# Antibody mutations against a SET domain-containing protein

The target is a SET domain-containing protein from the PVC group: MTLVRIEIGQSAIHGIGCFAKEPIKKGQMVWRFDEQFDRVLKKEFVNSLPAGAKENLLTYAYVSKTTGDYILSSDDTKFTNHSNTPNISCFVPDGCTGNELVCFANQDIAIGEEMTNDYRDFDVDPYDVESVINGPVSLP

The starting antibody Fv, numbered sequentially along each chain: VH: EVKLVESGGDLVKPGGSLKLSCAASGFTIDYSDMSWVRQTPDKRLEWVATIFSIGGSTYYPDSVKGRFTISRDNAKNTLYLQIDSLKSEDTAIYFCARQNMRKARVYWGQGTSVTVSS VL: DIVMTQSPATLSVTPGDRVSLSCRASQTVSDTLHWYQQKSHESPRLLIKFANFLASGIPSRFSGSGSGSDFTLSINSVEPEDVGVYYCQNTYKNQLTFGGGTKLEIK

Folding the sequences together gives this model.
Amino acid sequence: MTLVRIEIGQSAIHGIGCFAKEPIKKGQMVWRFDEQFDRVLKKEFVNSLPAGAKENLLTYAYVSKTTGDYILSSDDTKFTNHSNTPNISCFVPDGCTGNELVCFANQDIAIGEEMTNDYRDFDVDPYDVESVINGPVSLP
Amino acid sequence: EVKLVESGGDLVKPGGSLKLSCAASGFTIDYSDMSWVRQTPDKRLEWVATIFSIGGSTYYPDSVKGRFTISRDNAKNTLYLQIDSLKSEDTAIYFCARQNMRKARVYWGQGTSVTVSS
Amino acid sequence: DIVMTQSPATLSVTPGDRVSLSCRASQTVSDTLHWYQQKSHESPRLLIKFANFLASGIPSRFSGSGSGSDFTLSINSVEPEDVGVYYCQNTYKNQLTFGGGTKLEIK
């Protein structure tokens, strides 16, 4: 669930990105999981989806390091792009069973600046969705 | 199983036009970012077009902008590349590619050969 | 357009050599720089994604480094099966431009 005003738009990183609509200070919480607002999906259910819905879900959902469930943000924060040098840091708070992801600005973020996070911080499978990875194909 | 099969490559004269097709199976094309990439006879790879799944935005390099048009027909699960005002430097093998740039994954087709010769 | 320049154009090596391949962007780009390997009669294979991530199934002798405009692919100990052409690709600003390639060959 976003805790700040955002908008989606054309990204220099990839397709659609997420952008700040208000100034955000370093250390400010910008996102937290909310069990009534965000979607929790069991792996069995996800695997049963029609191909189009499954591909869409697997593109935008993350796999919780705590539960192994798919988590889909119910707002436009699902369009947040990856960076190796993000302006948002995400983690699961230590020491509590049932805790889920929270995200903080790790630097000041200006209005219109693209918001980014490191998918490795929160996704069990940050770069691998679907079971089939194509190797090279033979050419004539 | 994911398959991409290109067709429509031919021998054409300079100034001519072609429409390339890429038939997709094993996935739904309208939920994927799709690209055309060509390989020239000197083995260089050149990106020539992309269409994004969300919003259908299209992108082209300056070398082909205004001459090449990427499109898709979701009912036929098919990607297209319209190539107009063909030049000798457009001679290449044209590959269709399924991409997920958010996850940096790519699937390649087999290619279709285009030769521009007078 | 963002132009990607690779060097050297050709690299002749002995198995076991450590090698580095250079890729330079015409402007500062994000870490959206990827490396591909193409063997004879094959489509390109993704090796490194986002400058420094090893793609699934790629041997650990491959590594990527760099940021901004200067990127390097390293092979710690070249194997005979590594013969082929190596391409960098930028995807920043939705421009999916490739470098000119580096041909790796065994002496």

All structures and effects described here come from computation, not from experiment.

## Light-chain Ser30Lys + Phe53Met + Lys93Asn

This design ranks better than the starting antibody and becomes the parent sequence. In CDR-L2, Met53 still lies against target His82 and Arg120 but gives up phenylalanine's contact with Tyr127. Asn93 retains a backbone hydrogen bond to target Ala12, and position 30 makes no lasting contact. These changes do not explain the gain.

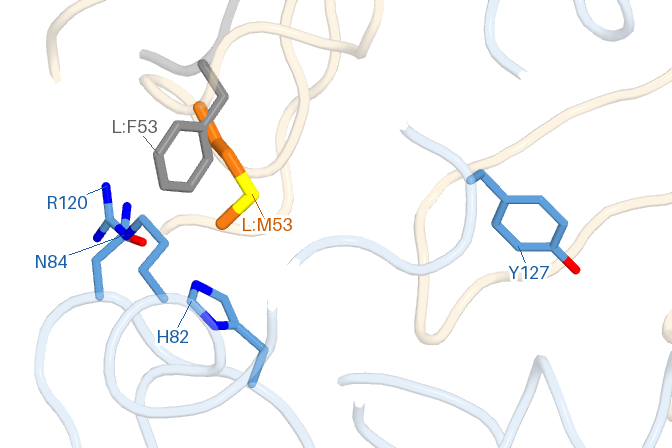
Light-chain Phe53Met near target His82, Arg120 and Tyr127, with the old side chain gray, the new one orange and target residues blue. Only one of the repeated predictions is pictured each time, with dashes for its possible hydrogen bonds; a bond that most other predictions lack is treated as absent in the text.

## Light-chain Phe50Leu + Asn52Ser

Predicted affinity decreases, and the pair is dropped. Leu50 preserves the contacts with target His82 and Asn84, but Ser52 loses asparagine's hydrogen bonds to target Asn84 and Arg120, and the antibody shifts position. Serine may be too short to bridge them.

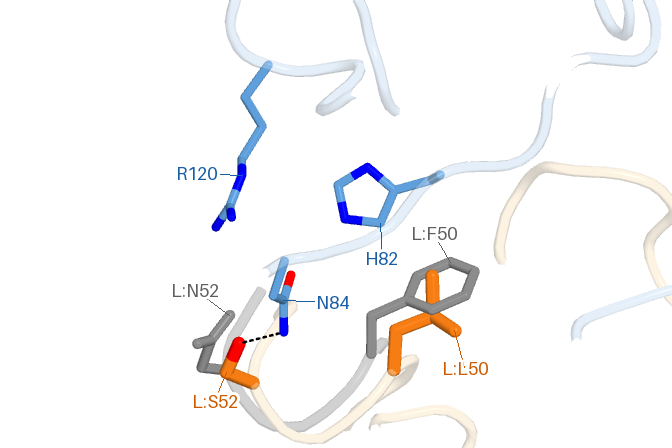
Light-chain Phe50Leu + Asn52Ser with target His82, Asn84 and Arg120.

## Heavy-chain Arg105Asp

This charge reversal in CDR-H3 is expected to reduce affinity and is not kept. Arg105 forms a salt bridge with target Asp125 and rests against Tyr127. Aspartate loses both and, despite a hydrogen bond to the backbone of target Asp128, sits near that residue's negative charge. This acidic stretch appears to prefer a positive partner.

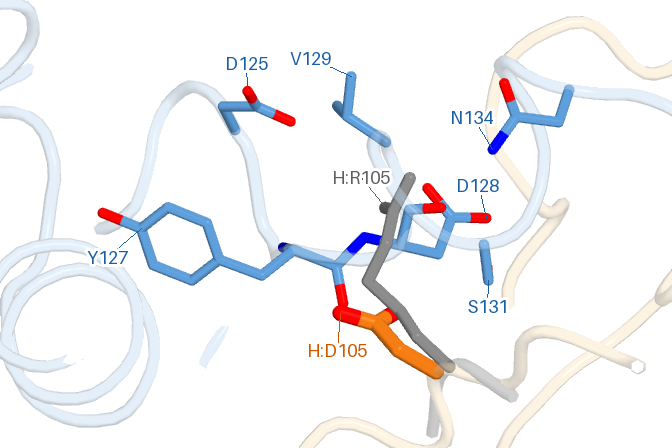
Heavy-chain Arg105Asp with target Asp125, Tyr127 and Asp128.

## Heavy-chain Arg105Gln + light-chain Asp31His + Phe50Trp

The design ranks worse, so the parent sequence stays. Gln105 hydrogen-bonds to target Asp128 but cannot supply the salt bridge to Asp125. His31 trades a hydrogen bond to the target Asn84 backbone for one to the His82 backbone, and both new rings reach target Ile13. More contact need not mean a better fit, though no mutation is isolated here.

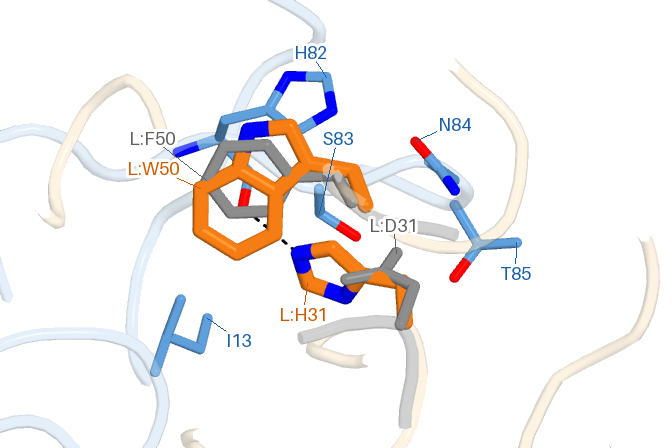
Light-chain Asp31His + Phe50Trp with target Ile13, His82, Ser83 and Asn84.

## Heavy-chain Phe52Tyr + Tyr107Asn

Predicted affinity increases, and both mutations are carried forward. In CDR-H2, Tyr52 covers target Gly15 as phenylalanine does, while nearby Ile54 gains contact with target Tyr60. The smaller Asn107 largely withdraws from target Asn134. The contacts reveal no clear cause.

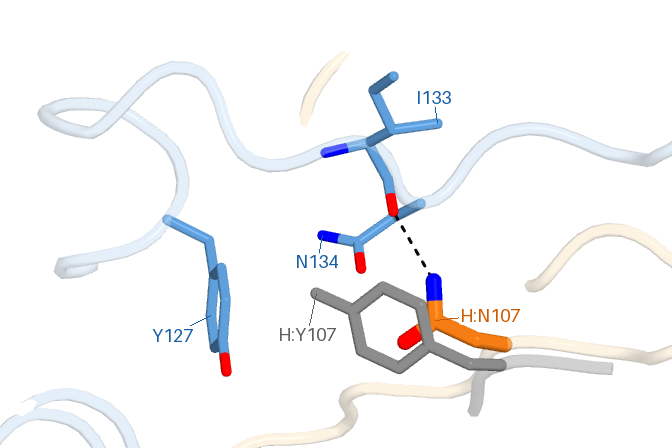
Heavy-chain Tyr107Asn with target Tyr127, Ile133 and Asn134.

## Heavy-chain Arg98Val + light-chain Asp31Gly

This pair ranks far worse and is discarded. Val98 cannot reproduce arginine's salt bridge to Glu55 on a target helix, and Gly31 loses aspartate's hydrogen bond to the target Asn84 backbone. Removing polar anchors at separate sites plausibly explains the large drop.

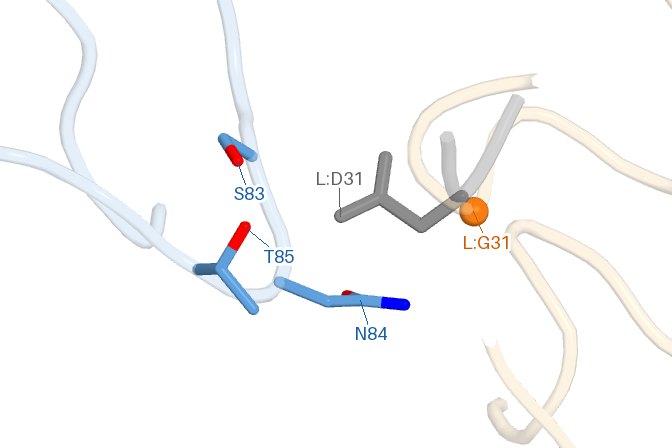
Light-chain Asp31Gly with target Ser83, Asn84 and Thr85.

## Heavy-chain Arg102Lys

Predicted affinity is essentially unchanged, and arginine stays. Arg102 reaches from CDR-H3 among target His14, Tyr60, Phe79 and Tyr119, hydrogen-bonding to Asn81, Tyr119 and the backbone from Lys78 to Thr80. Lysine retains the bonds to Thr80 and Tyr119 and most aromatic contacts, so a long, positive side chain may suffice. Heavy-chain Arg105 also gains a salt bridge to target Asp128, which could compensate.

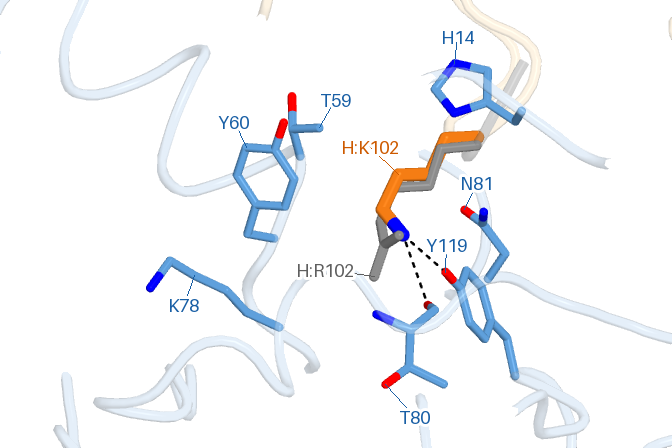
Heavy-chain Arg102Lys with target His14, Tyr60, Thr80, Asn81 and Tyr119.

## Heavy-chain Met101Gly + Ala104Phe

These CDR-H3 mutations are expected to enhance affinity and join the parent sequence. Position 101 only grazes target His14 before and after, and position 104 makes no persistent contact. Elsewhere, heavy-chain Val106 gains a hydrogen bond to target Ser131 and light-chain Tyr92 reaches Ile13. The benefit may be indirect, through loop shape.

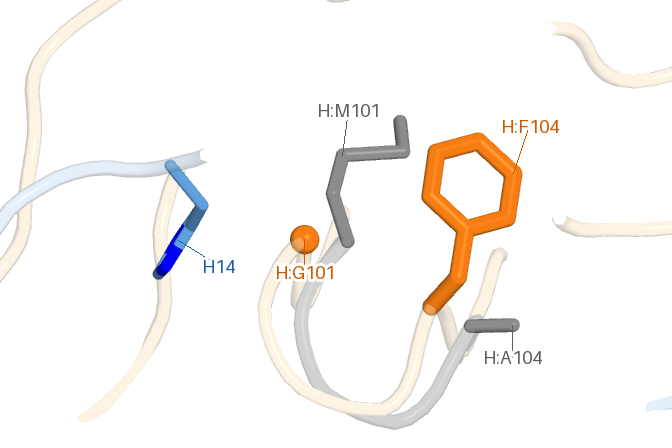
Heavy-chain Met101Gly + Ala104Phe with target His14.

## Heavy-chain Ile54Phe + light-chain Asn52Arg

Predicted affinity decreases sharply, and neither mutation is retained. Phe54 keeps contact with target Ile16 but exchanges Phe79 for Ile8. Arg52 loses the hydrogen bonds to target Asn84 and Arg120 and brings its positive charge close to Arg120. Lost bonds and repulsion offer a likely explanation, although Phe54 may contribute.

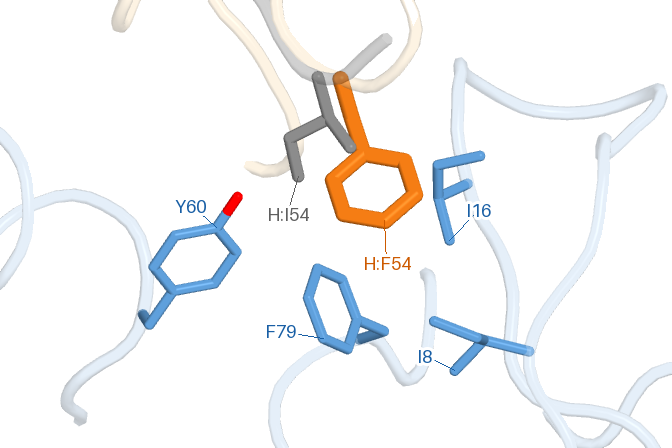
Heavy-chain Ile54Phe with target Ile8, Ile16 and Phe79.

## Heavy-chain Arg102Lys + light-chain Asp31Gly

The combination ranks worse and is set aside. Lys102 remains between target Tyr60 and Tyr119 with rearranged hydrogen bonds, whereas Gly31 loses aspartate's bonds to target Ser83 and Asn84. Because lysine alone is neutral in an earlier parent sequence, losing Asp31 is the likelier cause.

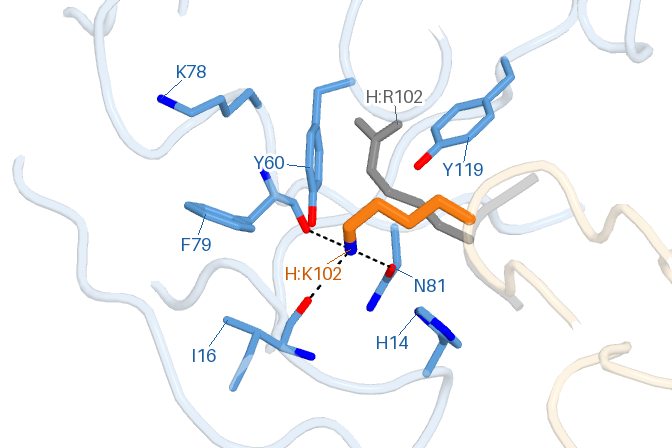
Heavy-chain Arg102Lys with target Ile16, Tyr60, Phe79, Asn81 and Tyr119.

## Heavy-chain Lys103Tyr + light-chain Ser56Asn

This design is expected to reduce affinity, leaving the parent sequence in place. Lys103 forms a salt bridge with target Asp123 and hydrogen-bonds to the Ala61 backbone. Tyrosine spreads over more target surface but offers Asp123 only a neutral hydrogen bond. Asn56 gains a bond to the target Asp128 backbone, so the missing charge seems the more probable cost.

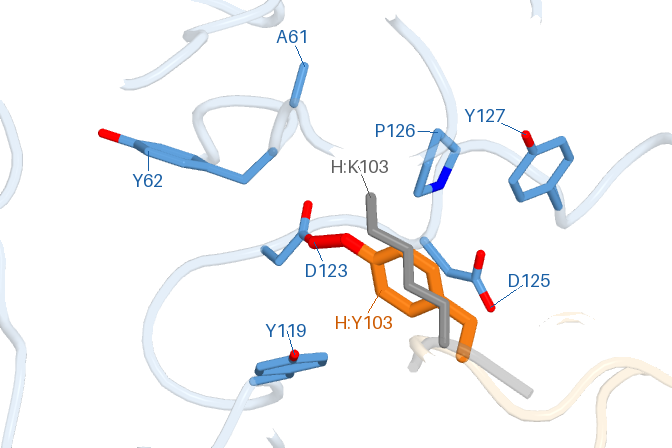
Heavy-chain Lys103Tyr with target Ala61, Tyr119, Asp123 and Asp125.

## Light-chain Met53Trp

With this single mutation predicted affinity increases, and it enters the parent sequence. Methionine at this stage contacts only target Arg120, while tryptophan spans His82, Tyr119 and Arg120. Its broad ring plausibly suits these aromatic side chains and arginine's flat, charged end. Heavy-chain Asn100 also gains a hydrogen bond to target Thr59.

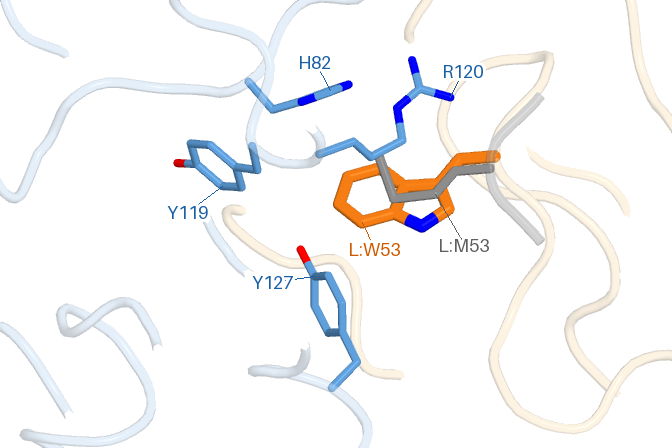
Light-chain Met53Trp with target His82, Tyr119 and Arg120.

## Light-chain Ala51Gly + Asn93Asp + Asn94Ser

The design ranks worse and is not adopted. Gly51 loses a marginal contact with target Asn84. In CDR-L3, Asp93 preserves the backbone hydrogen bond to target Ala12, and Ser94, like asparagine, only brushes the target. Such small differences leave the decline unexplained.

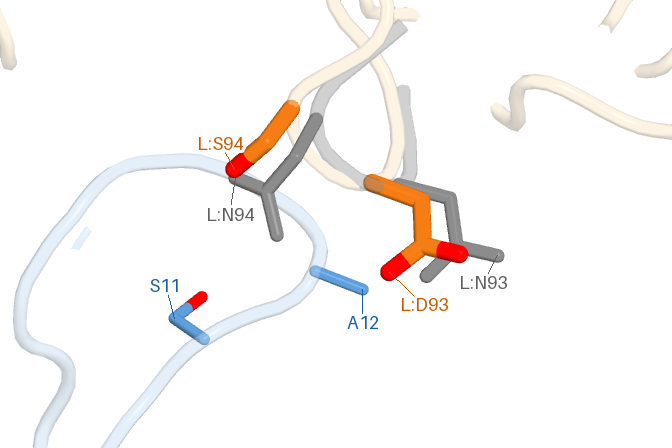
Light-chain Asn93Asp + Asn94Ser with target Ser11 and Ala12.

## Heavy-chain Gly101Phe + light-chain Asp31Asn + Asn52Ser

A large decrease in affinity is predicted, and these mutations are dropped. Phe101 adds contact with target His14, and Asn31 hydrogen-bonds to the side chain of target Asn84 instead of its backbone. Ser52 again loses the bonds to target Asn84 and Arg120. That recurring loss suggests Asn52 matters, although it is never mutated alone.

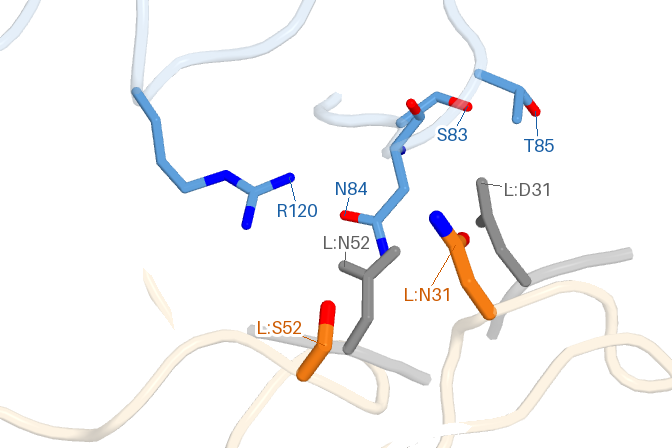
Light-chain Asp31Asn + Asn52Ser with target Asn84 and Arg120.

## Light-chain Tyr92Leu

This design ranks about level with the parent sequence, which keeps tyrosine. Leucine maintains contact with target Ala12 but no longer reaches Ile13, suggesting that the ring's extra reach adds little.

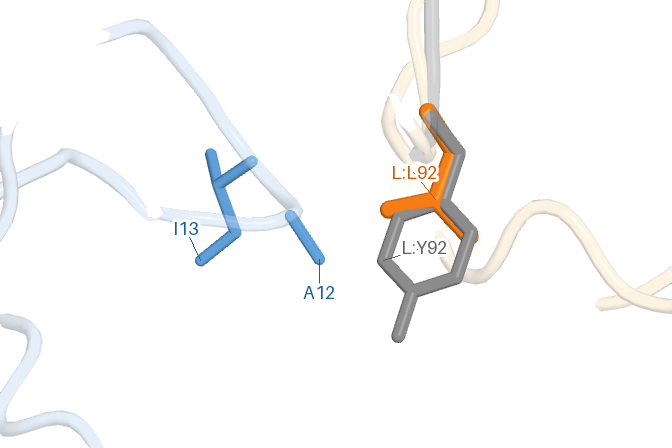
Light-chain Tyr92Leu with target Ala12 and Ile13.

## Light-chain Ser56Tyr

Little change in affinity is expected, and serine stays. Tyrosine replaces a hydrogen bond to target Asp128 with close contact along Asp128, Val129 and Val132, while heavy-chain Asn100 loses its bond to target Thr59. The hydrophobic gain may just offset the polar losses.

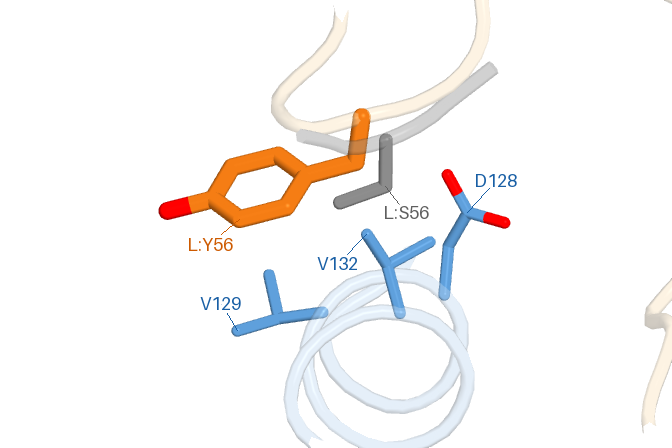
Light-chain Ser56Tyr with target Asp128, Val129 and Val132.

## Light-chain Asn94Val

Predicted affinity decreases, so asparagine is retained. It only skims target Ser11 and Ala12, and valine just grazes Gln10. The contacts do not account for the result, but with the serine-containing design also ranking worse, asparagine may support the shape of CDR-L3.

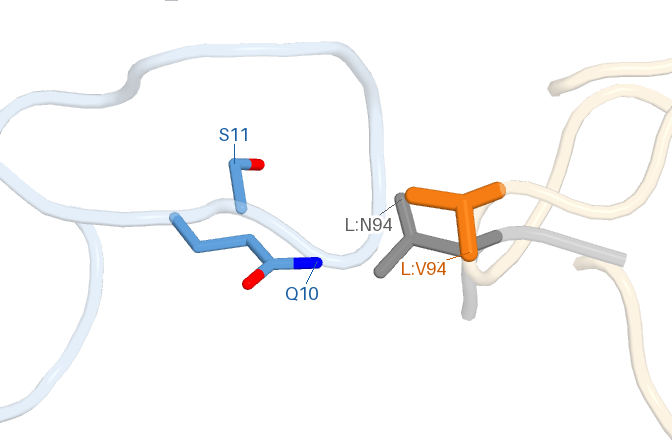
Light-chain Asn94Val with target Gln10 and Ser11.

## The best design overall

The design that introduces light-chain Met53Trp ranks far better than the starting antibody, and its interface is predicted with confidence. Relative to the start, it carries heavy-chain Phe52Tyr + Met101Gly + Ala104Phe + Tyr107Asn and light-chain Ser30Lys + Phe53Trp + Lys93Asn.

Its sequence is: VH: EVKLVESGGDLVKPGGSLKLSCAASGFTIDYSDMSWVRQTPDKRLEWVATIYSIGGSTYYPDSVKGRFTISRDNAKNTLYLQIDSLKSEDTAIYFCARQNGRKFRVNWGQGTSVTVSS VL: DIVMTQSPATLSVTPGDRVSLSCRASQTVKDTLHWYQQKSHESPRLLIKFANWLASGIPSRFSGSGSGSDFTLSINSVEPEDVGVYYCQNTYNNQLTFGGGTKLEIK

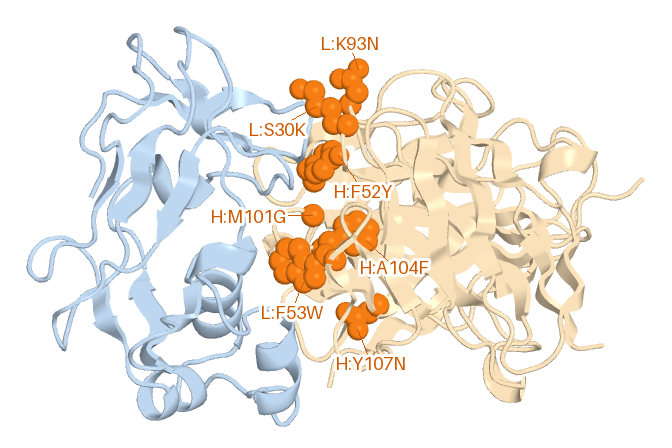
The final complex, with the target pale blue, the antibody pale orange and side chains that differ from the start as orange spheres.

## What this target wants from a binder

The predictions favor a positively charged CDR-H3. Heavy-chain Arg98 pairs with target Glu55 and Lys103 with Asp123, while Arg105 lies against Tyr127 in an acidic stretch. Heavy-chain position 102 suits arginine or lysine, reaching among the target's aromatic residues to backbone oxygens.

On the light chain, they favor tryptophan at position 53, across target His82, Tyr119 and Arg120, the only gain traced to a single mutation. Beside it, Asp31 and Asn52 supply hydrogen bonds around target Asn84, and Phe50 covers His82. Every design replacing one of these three ranks worse, though always with other mutations present. Light-chain Asn94 is also preferred, whereas position 56 tolerates tyrosine and position 92 leucine.

The predictions argue against removing the CDR-H3 charges, placing like charges near target Asp128 or Arg120, and giving up a salt bridge merely to cover more surface.